# Reading a Helix-and-Strand Site on a DUF3848 Domain

Picture a phenylalanine on a helix, its ring facing a binder. What should surround it, and what should the binder do with the strand nearby? The phenylalanine belongs to a DUF3848 domain-containing protein from an unclassified Faecalibacterium, and the binder is a minibinder of 87 residues. Every structure here is modelled, and every verdict on binding is a computed score, not a measurement.

Target: MNTNEEPNTTLYKQMFAEQEQFRDWLLAQPPQEILNHAYEYVMREDILLSLEYNDLTDAQAAALLSSSSPLADVYAEFDHLESSHMEEIWNCIESRADALQAGQLDYAKTLIDEFCAYEYASQADFSDLSRVNIAYTTVGDEDIPLQVHVDLEGYKIE

Starting binder: SKAKLISTPNGWSLLLRIIKEDGRDVLVVKVINPNGNVLNEVYVEGLEDPSVEPEIRTADGKPLTLKPETIEALREVYKDLKAWIAQ

The two are predicted to dock like this:
């Protein structure tokens, strides 16, 4: 309950003021210098956000209040972590690439199923998307078909 | 010109490219069978605006109705092909 100046409330107010001073200092800097500190600014915002949803013990909050710059102190702890968020970034890169690849395989199967007359000339298992090849290519003016196979007719579009 | 080729192990292929007719994008889908013959060409207009139902026809101009999921797949390949062309 934060109806009196409990240590958590006091700490939050002090860190908020500290962040406002940092923002004011940044806004007085040239644009490139602002960019050089953008990561710190965002992480300080996340530290404040964490205190909105979590409580320290009174003793822990009081300990942080003994610093003249508790927000900068917590950021320095975060900045020195040995575990790298770079692994998390790599996981996001891979996850997004995998999702986009899966989306391309989905529409490729749909287009093959629609246009290649699967019911009339079923010759292969179109359900194995890992076997569909998708190529980016360049075609000339009259660029057409390379192989002759015996099979089939039969795809009709009305 | 830049195109996308989708092929299966049993020899079927779709060749997809974008041409311009009267200032509008037309997605051309060539259906190529395992013998290498183009069985069909399908022309799709209106994919630039996702709120507009695309106009789809065969090479001889006959209108063609496709399943909703196929129309969505055509929108996705159009978007991907436009992005690659812009590179």
């Amino acid at each position: 309950m934060n109806t009196n100046e409990e240590p958590n409330t006091t700490l939050y107010k002090q860190m908020f003021a500290e962040q406002e001073q940092f923002r004011d200092w940044l806004l007085a800097q040239p644009p490139q210098e602002i960019l050089n500190h953008a990561y710190e600014y965002v992480m300080r915002e996340d530290i404040l956000l964490s205190l909105e949803y979590n409580d320290l013990t009174d003793a822990q909050a009081a300990a942080l209040l003994s610093s003249s710059s508790p927000l900068a102190d917590v950021y320095a702890e975060f900045d020195h972590l040995e575990s790298s968020h770079m692994e998390e970034i790599w996981n996001c890169i891979e996850s997004r690439a995998d999702a986009l690849q899966a989306g391309q395989l989905d529409y490729a199967k749909t287009l093959i199923d629609e246009f290649c007359a699967y019911e009339y000339a079923s010759q292969a298992d179109f359900s194995d998307l890992s076997r569909v090849n998708i190529a980016y290519t360049t075609v000339g003016d009259e660029d057409i078909p390379l192989q002759v196979h015996v099979d089939l007719e039969g795809y009709k579009i009305e | 010109s830049k195109a996308k080729l989708i092929s299966t192990p049993n020899g079927w292929s779709l060749l997809l490219r974008i041409i311009k007719e009267d200032g509008r994008d037309v997605l051309v889908v060539k259906v190529i069978n395992p013998n290498g013959n183009v069985l069909n060409e399908v022309y799709v207009e209106g994919l630039e605006d996702p709120s507009v139902e695309p106009e789809i026809r065969t090479a001889d101009g006959k209108p063609l109705t496709l399943k909703p999921e196929t129309i969505e797949a055509l929108r996705e390949v159009y978007k991907d092909l436009k992005a690659w062309i812009a590179q």

That ring is the target's Phe115. In the starting model, the binder's Leu14, Val29, Val31, Val42, Leu66 and Thr70 all lie against it. Nearby, the binder's first strand pairs, backbone to backbone, with the target strand running from Asn133 to Val139. The binder's helix covers the target's Tyr107 and Leu111. Each design below changes one binder residue in the template, the best version so far.

## K4I

Lys4 sits on the binder's first strand, hydrogen-bonded to the target's Tyr107 and lying against Ile134 and Tyr136. What happens when isoleucine replaces it?

Prediction: the design is much more likely to bind, by the model, and becomes the template. Ile4 makes only light contact with Ile134 and Ala135, so a polar bond is lost for little visible packing. Perhaps an uncharged, greasy side chain simply suits this mostly nonpolar patch better.

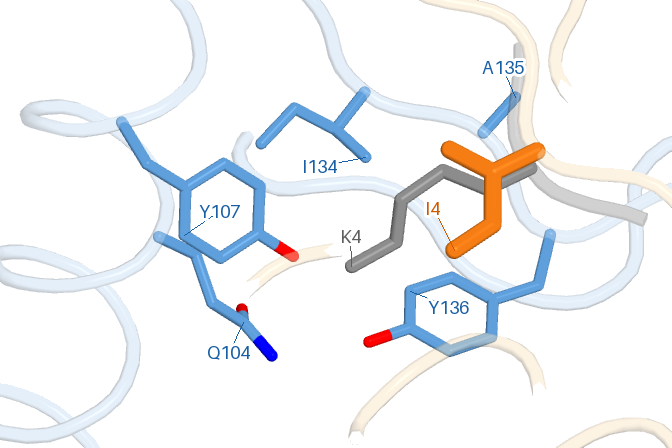
Close-up of K4I, with the old side chain in gray, the new one in orange, and the target's Gln104, Tyr107, Ile134, Ala135 and Tyr136 in blue. The close-ups each come from a single predicted structure, whose polar contacts are dashed; the text follows the consensus of the predictions, so the two can differ.

## W84Y

Trp84, on the binder's helix, rests on the target's Tyr136 and Thr137 and hydrogen-bonds to the backbone of Thr137. Can a smaller aromatic ring do the same work?

Prediction: the calculation sees no real difference, and the template stays. Tyr84 keeps all of those contacts, probably because it too is aromatic and can form hydrogen bonds.

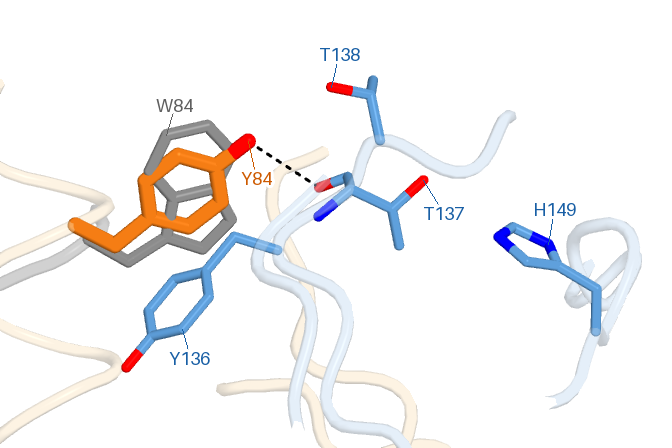
Close-up of W84Y, with the target's Tyr136, Thr137, Thr138 and His149.

## P9G

Pro9 lies in the loop after the first strand, against the target's Arg131. Glycine has no side chain to offer. Does the loop miss the proline?

Prediction: the mutation is favored by the calculation, and this design is the new template. Gly9 now hydrogen-bonds to Arg131 through its own backbone, and neighboring Asn10 settles against the target's Phe126. Glycine's small size and flexibility may let the loop fit more closely.

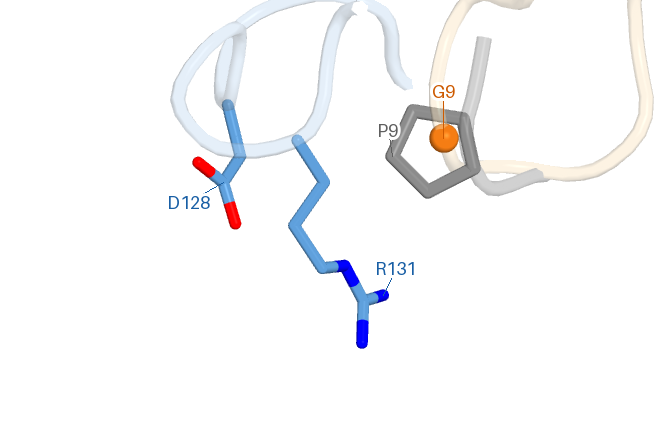
Close-up of P9G, with the target's Asp128 and Arg131.

## L39Y

Leu39, on the binder's fourth strand, touches the target's Tyr120 and hydrogen-bonds to it through its backbone. Would a tyrosine here make a good partner for another tyrosine?

Prediction: the design is far less likely to bind, by the model, so the template is kept. Tyr39 holds no lasting contact with the target, and Asn10 also loses its contacts with Asp125 and Phe126. The bulkier, more polar side chain may not fit where leucine did.

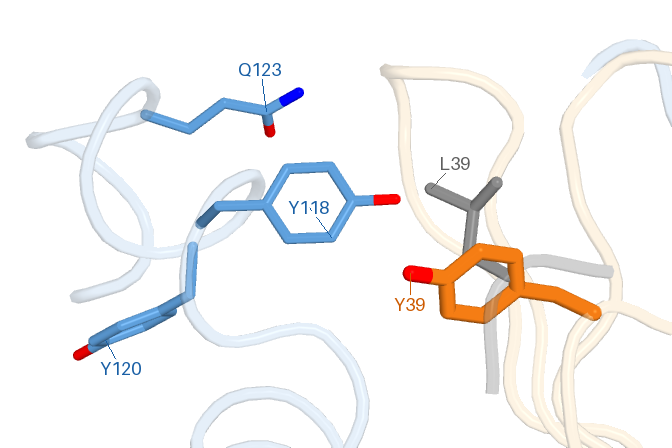
Close-up of L39Y, with the target's Tyr118, Tyr120 and Gln123.

## A3G

Ala3 pairs with the backbone of the target's Thr137, while its side chain meets Val139. How much can one methyl group matter?

Prediction: a great deal; the mutation is strongly disfavored by the calculation, and the template holds. Gly3 keeps the backbone pairing and even adds a hydrogen bond to Thr137, but the contact with Val139 is gone. The likely cost is that small nonpolar contact, perhaps along with a looser strand.

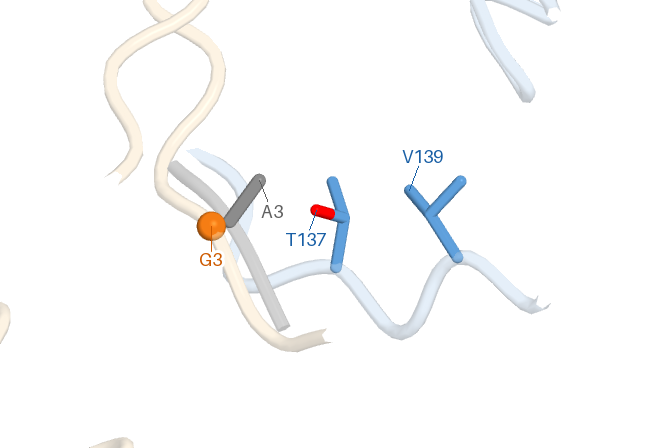
Close-up of A3G, with the target's Thr137 and Val139.

## K2M

Lys2, near the start of the first strand, only grazes the target's Thr137 and Thr138. Does trading its charge for a flexible, nonpolar chain change much?

Prediction: yes, the design is much less likely to bind, by the model, and is set aside. Met2 grazes the same two threonines. Elsewhere, Arg17 leaves Val139 and Trp84 loses its hydrogen bond to Thr137, but the local contacts do not explain so large a drop.

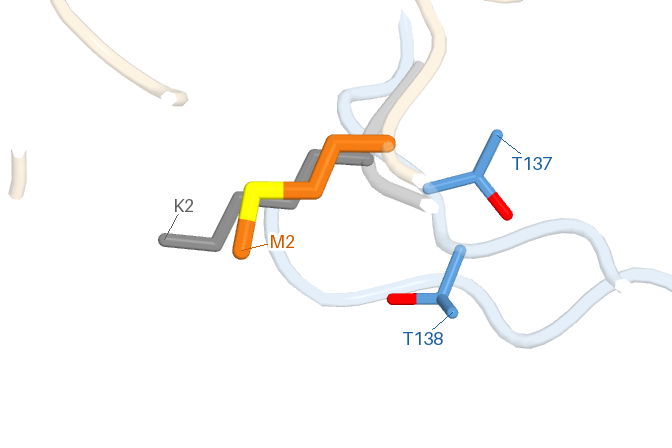
Close-up of K2M, with the target's Thr137 and Thr138.

## W12R

Trp12, in a binder loop, is nestled among the target's Tyr120, Gln123, Ala124 and Phe126. What if a long, charged arginine takes its place?

Prediction: the calculation disfavors this heavily, and the template remains. Arg12 touches only Cys116, while Asn10 loses both of its contacts and Val31 pulls away from Tyr120. A charged chain is probably a poor substitute for a broad aromatic ring in this pocket.

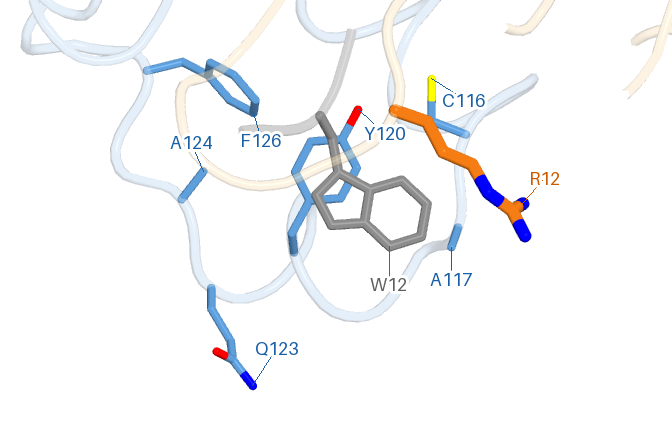
Close-up of W12R, with the target's Cys116, Ala117, Tyr120, Gln123, Ala124 and Phe126.

## L15S

Leu15, on the binder's second strand, lies against the target's Val139. Would a small, polar serine serve as well?

Prediction: the design is less likely to bind, by the model, and the template is unchanged. Ser15 turns to Asp143, which also draws salt bridges from the binder's Arg17 and Lys30. Those polar gains seem not to repay the lost greasy contact with Val139.

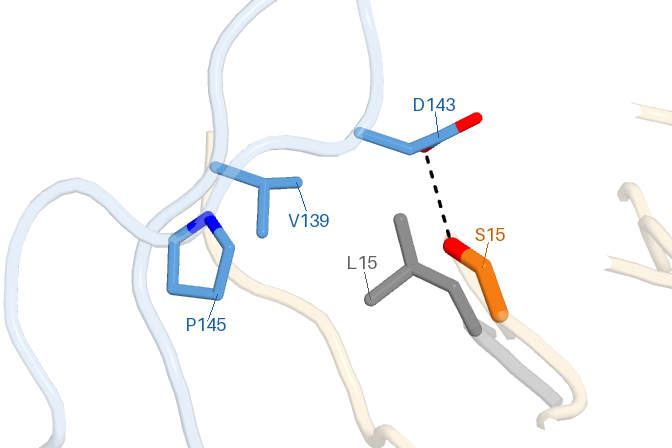
Close-up of L15S, with the target's Val139, Asp143 and Pro145.

## R17H

Arg17, also on the second strand, reaches the target's Val139. Is that reach worth anything, or will histidine do?

Prediction: the score barely moves, and the template carries on. His17 makes no lasting contact with the target, so the arginine's touch on Val139 is probably worth little by itself.

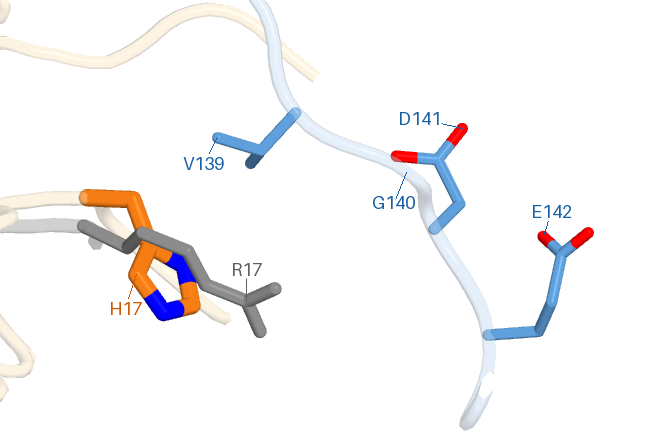
Close-up of R17H, with the target's Val139, Gly140, Asp141 and Glu142.

## W84R

Back to Trp84, which in the present template lies against the target's Tyr136 and hydrogen-bonds to the backbone of Thr137. Tyrosine was tolerated here. Is arginine?

Prediction: no, this design is much less likely to bind, by the model, and the template stands. Arg84 still lies on Tyr136 but lacks the hydrogen bond to Thr137. Taken with the tyrosine result, this suggests that the position wants an aromatic ring rather than a charge.

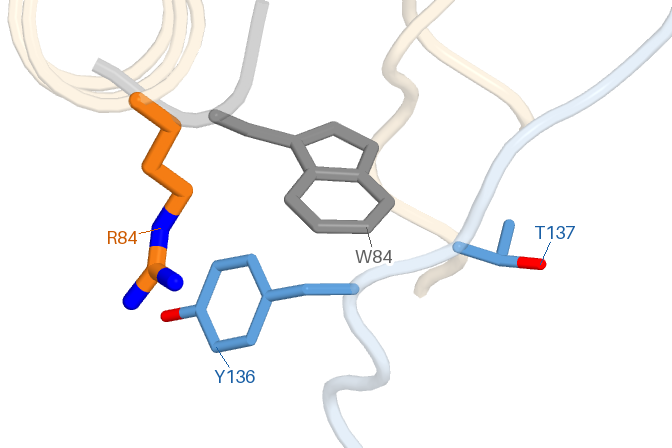
Close-up of W84R, with the target's Tyr136 and Thr137.

## N10H

Asn10, in the loop beside Gly9, hydrogen-bonds to the backbone of the target's Asp125 and touches Phe126. Histidine is polar too. Is polarity enough?

Prediction: evidently not, for the mutation is strongly disfavored by the calculation and goes no further. His10 moves to Ala124 and loses both old contacts, and Trp12 gives up Gln123, Ala124 and Phe126. The larger ring probably crowds a spot that fits the compact asparagine.

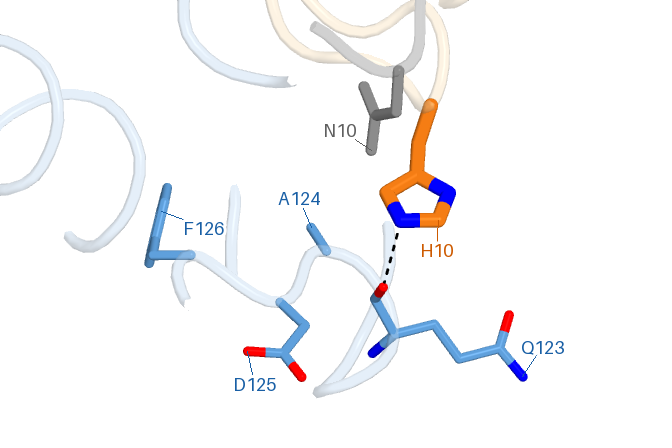
Close-up of N10H, with the target's Gln123, Ala124, Asp125 and Phe126.

## E76L

Glu76, on the binder's helix, lies along the target's Tyr107. Does it matter whether the chain there is charged or greasy?

Prediction: hardly at all, by the model, and the template is retained. Leu76 rests on Tyr107 just as the glutamate did, so the charge itself probably contributes little.

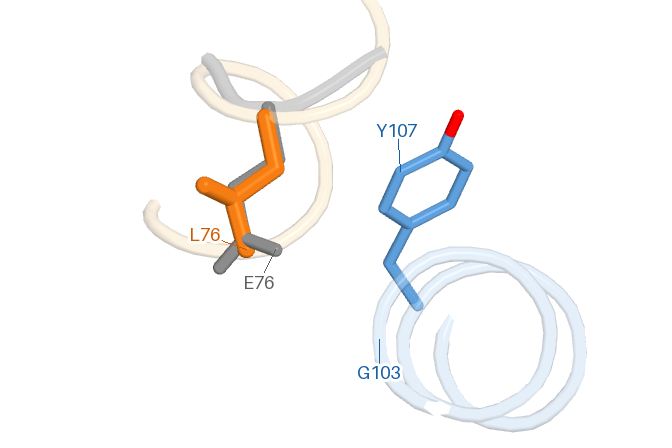
Close-up of E76L, with the target's Gly103 and Tyr107.

## V77I

Val77, next along the helix, touches the target's Tyr107 and Leu111. Could one more carbon fill the space better?

Prediction: the two versions come out level, and the template is not replaced. Ile77 only brushes Leu111, and Asp80 loses its hydrogen bond to Tyr107. Why those losses cost nothing in the score is not clear from the contacts.

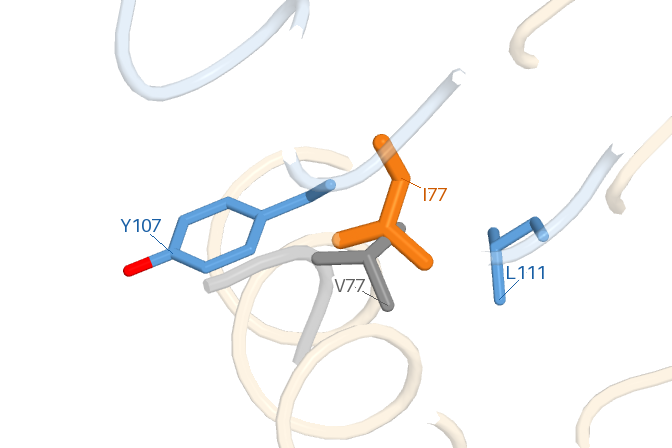
Close-up of V77I, with the target's Tyr107 and Leu111.

## L74P

Leu74, on the same helix, presses against the target's Leu111. What does a proline do in the middle of a helix?

Prediction: the design is less likely to bind, by the model, and the template is untouched. Pro74 meets Glu114 and Phe115 instead, while Thr8 and Asn10 each lose a contact. Proline generally disrupts helices, which is the likeliest reason.

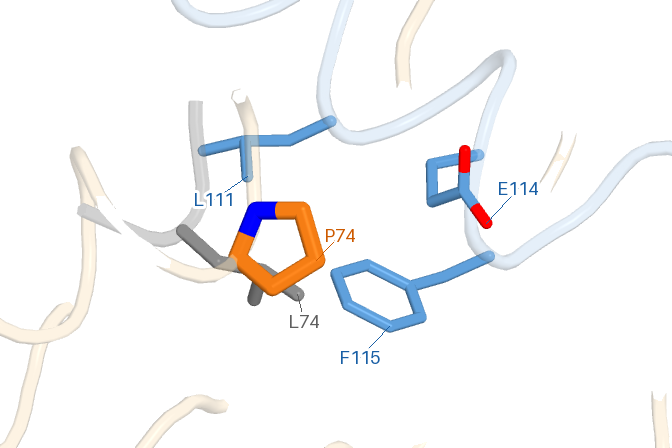
Close-up of L74P, with the target's Leu111, Glu114 and Phe115.

## T8Q

Thr8, at the edge of the binding loop, touches the target's Ile112 and Phe126. Will a longer polar chain reach further?

Prediction: the calculation disfavors it by a wide margin, and the template is kept. Gln8 holds on to Ile112 but not Phe126, and Asn10 loses both of its contacts. The extra length probably disturbs a tightly fitted loop.

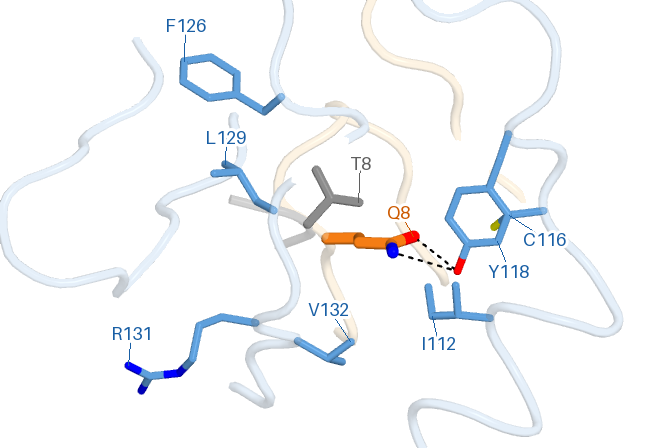
Close-up of T8Q, with the target's Ile112, Cys116, Tyr118, Phe126, Leu129, Arg131 and Val132.

## I6M

Ile6, on the first strand, sits on the target's Ala108 and Ile112. Methionine is also nonpolar, but longer and floppier. Is it an equal trade?

Prediction: it is not, and the design is less likely to bind, by the model; the template stays. Met6 keeps Ala108 but swaps Ile112 for Leu111. The branched, stiffer isoleucine may simply fit better here.

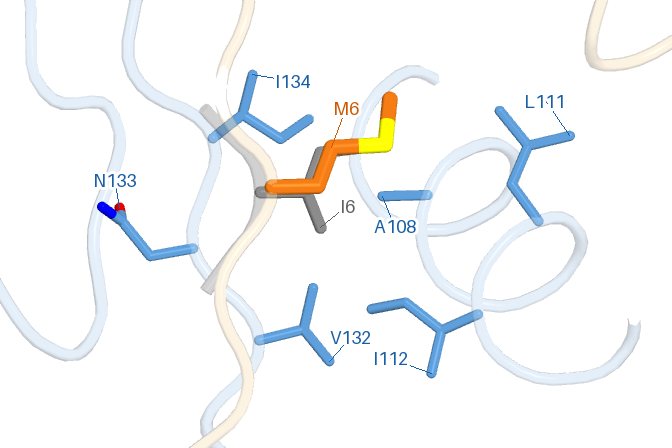
Close-up of I6M, with the target's Ala108, Leu111, Ile112, Val132, Asn133 and Ile134.

## G9Q

Gly9 hydrogen-bonds to the target's Arg131 through its backbone. Could glutamine add a side-chain contact of its own?

Prediction: it does, yet the mutation is disfavored by the calculation, and the template survives. Gln9 lies against Arg131, but the backbone hydrogen bond disappears, and Thr8 and Asn10 both leave Phe126. As with proline, a side chain here seems to suit the loop less well than glycine.

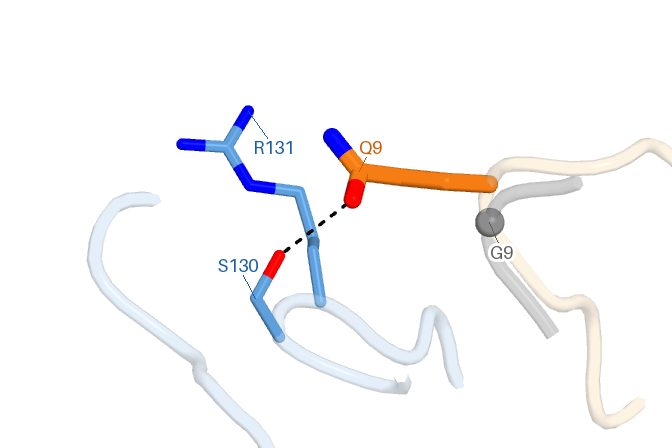
Close-up of G9Q, with the target's Ser130 and Arg131.

## The best design

The best design carries two mutations, K4I and P9G, and is much more likely to bind than the starting binder, by the model.

Best binder: SKAILISTGNGWSLLLRIIKEDGRDVLVVKVINPNGNVLNEVYVEGLEDPSVEPEIRTADGKPLTLKPETIEALREVYKDLKAWIAQ

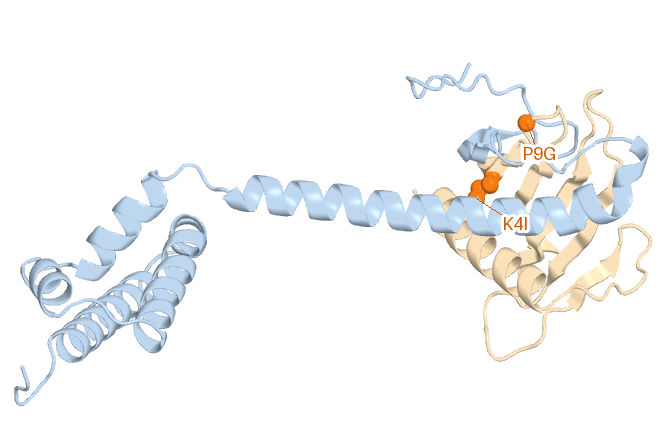
The whole final complex, target pale blue and binder pale orange, with the side chains that differ from the start as orange spheres.

## What this target wants from a binder

On the first strand, the predictions favor nonpolar side chains facing the target: alanine at 3, isoleucine at 4 and 6. Lys2 is best left alone, though the reason is unclear. In the loop, they favor glycine at 9, with threonine at 8, asparagine at 10 and tryptophan at 12 around the target's Phe126; bulkier or charged replacements tried there score worse.

Leucine is preferred at 15, beside Val139, and at 39, beside Tyr120. On the helix, position 84 wants an aromatic ring, position 74 should not be proline, and positions 76 and 77 tolerate the changes tried, as does 17 on the second strand. The nonpolar cluster around Phe115 carries much of the modelled interface, but most of it was never varied, so its importance is inferred from contacts alone.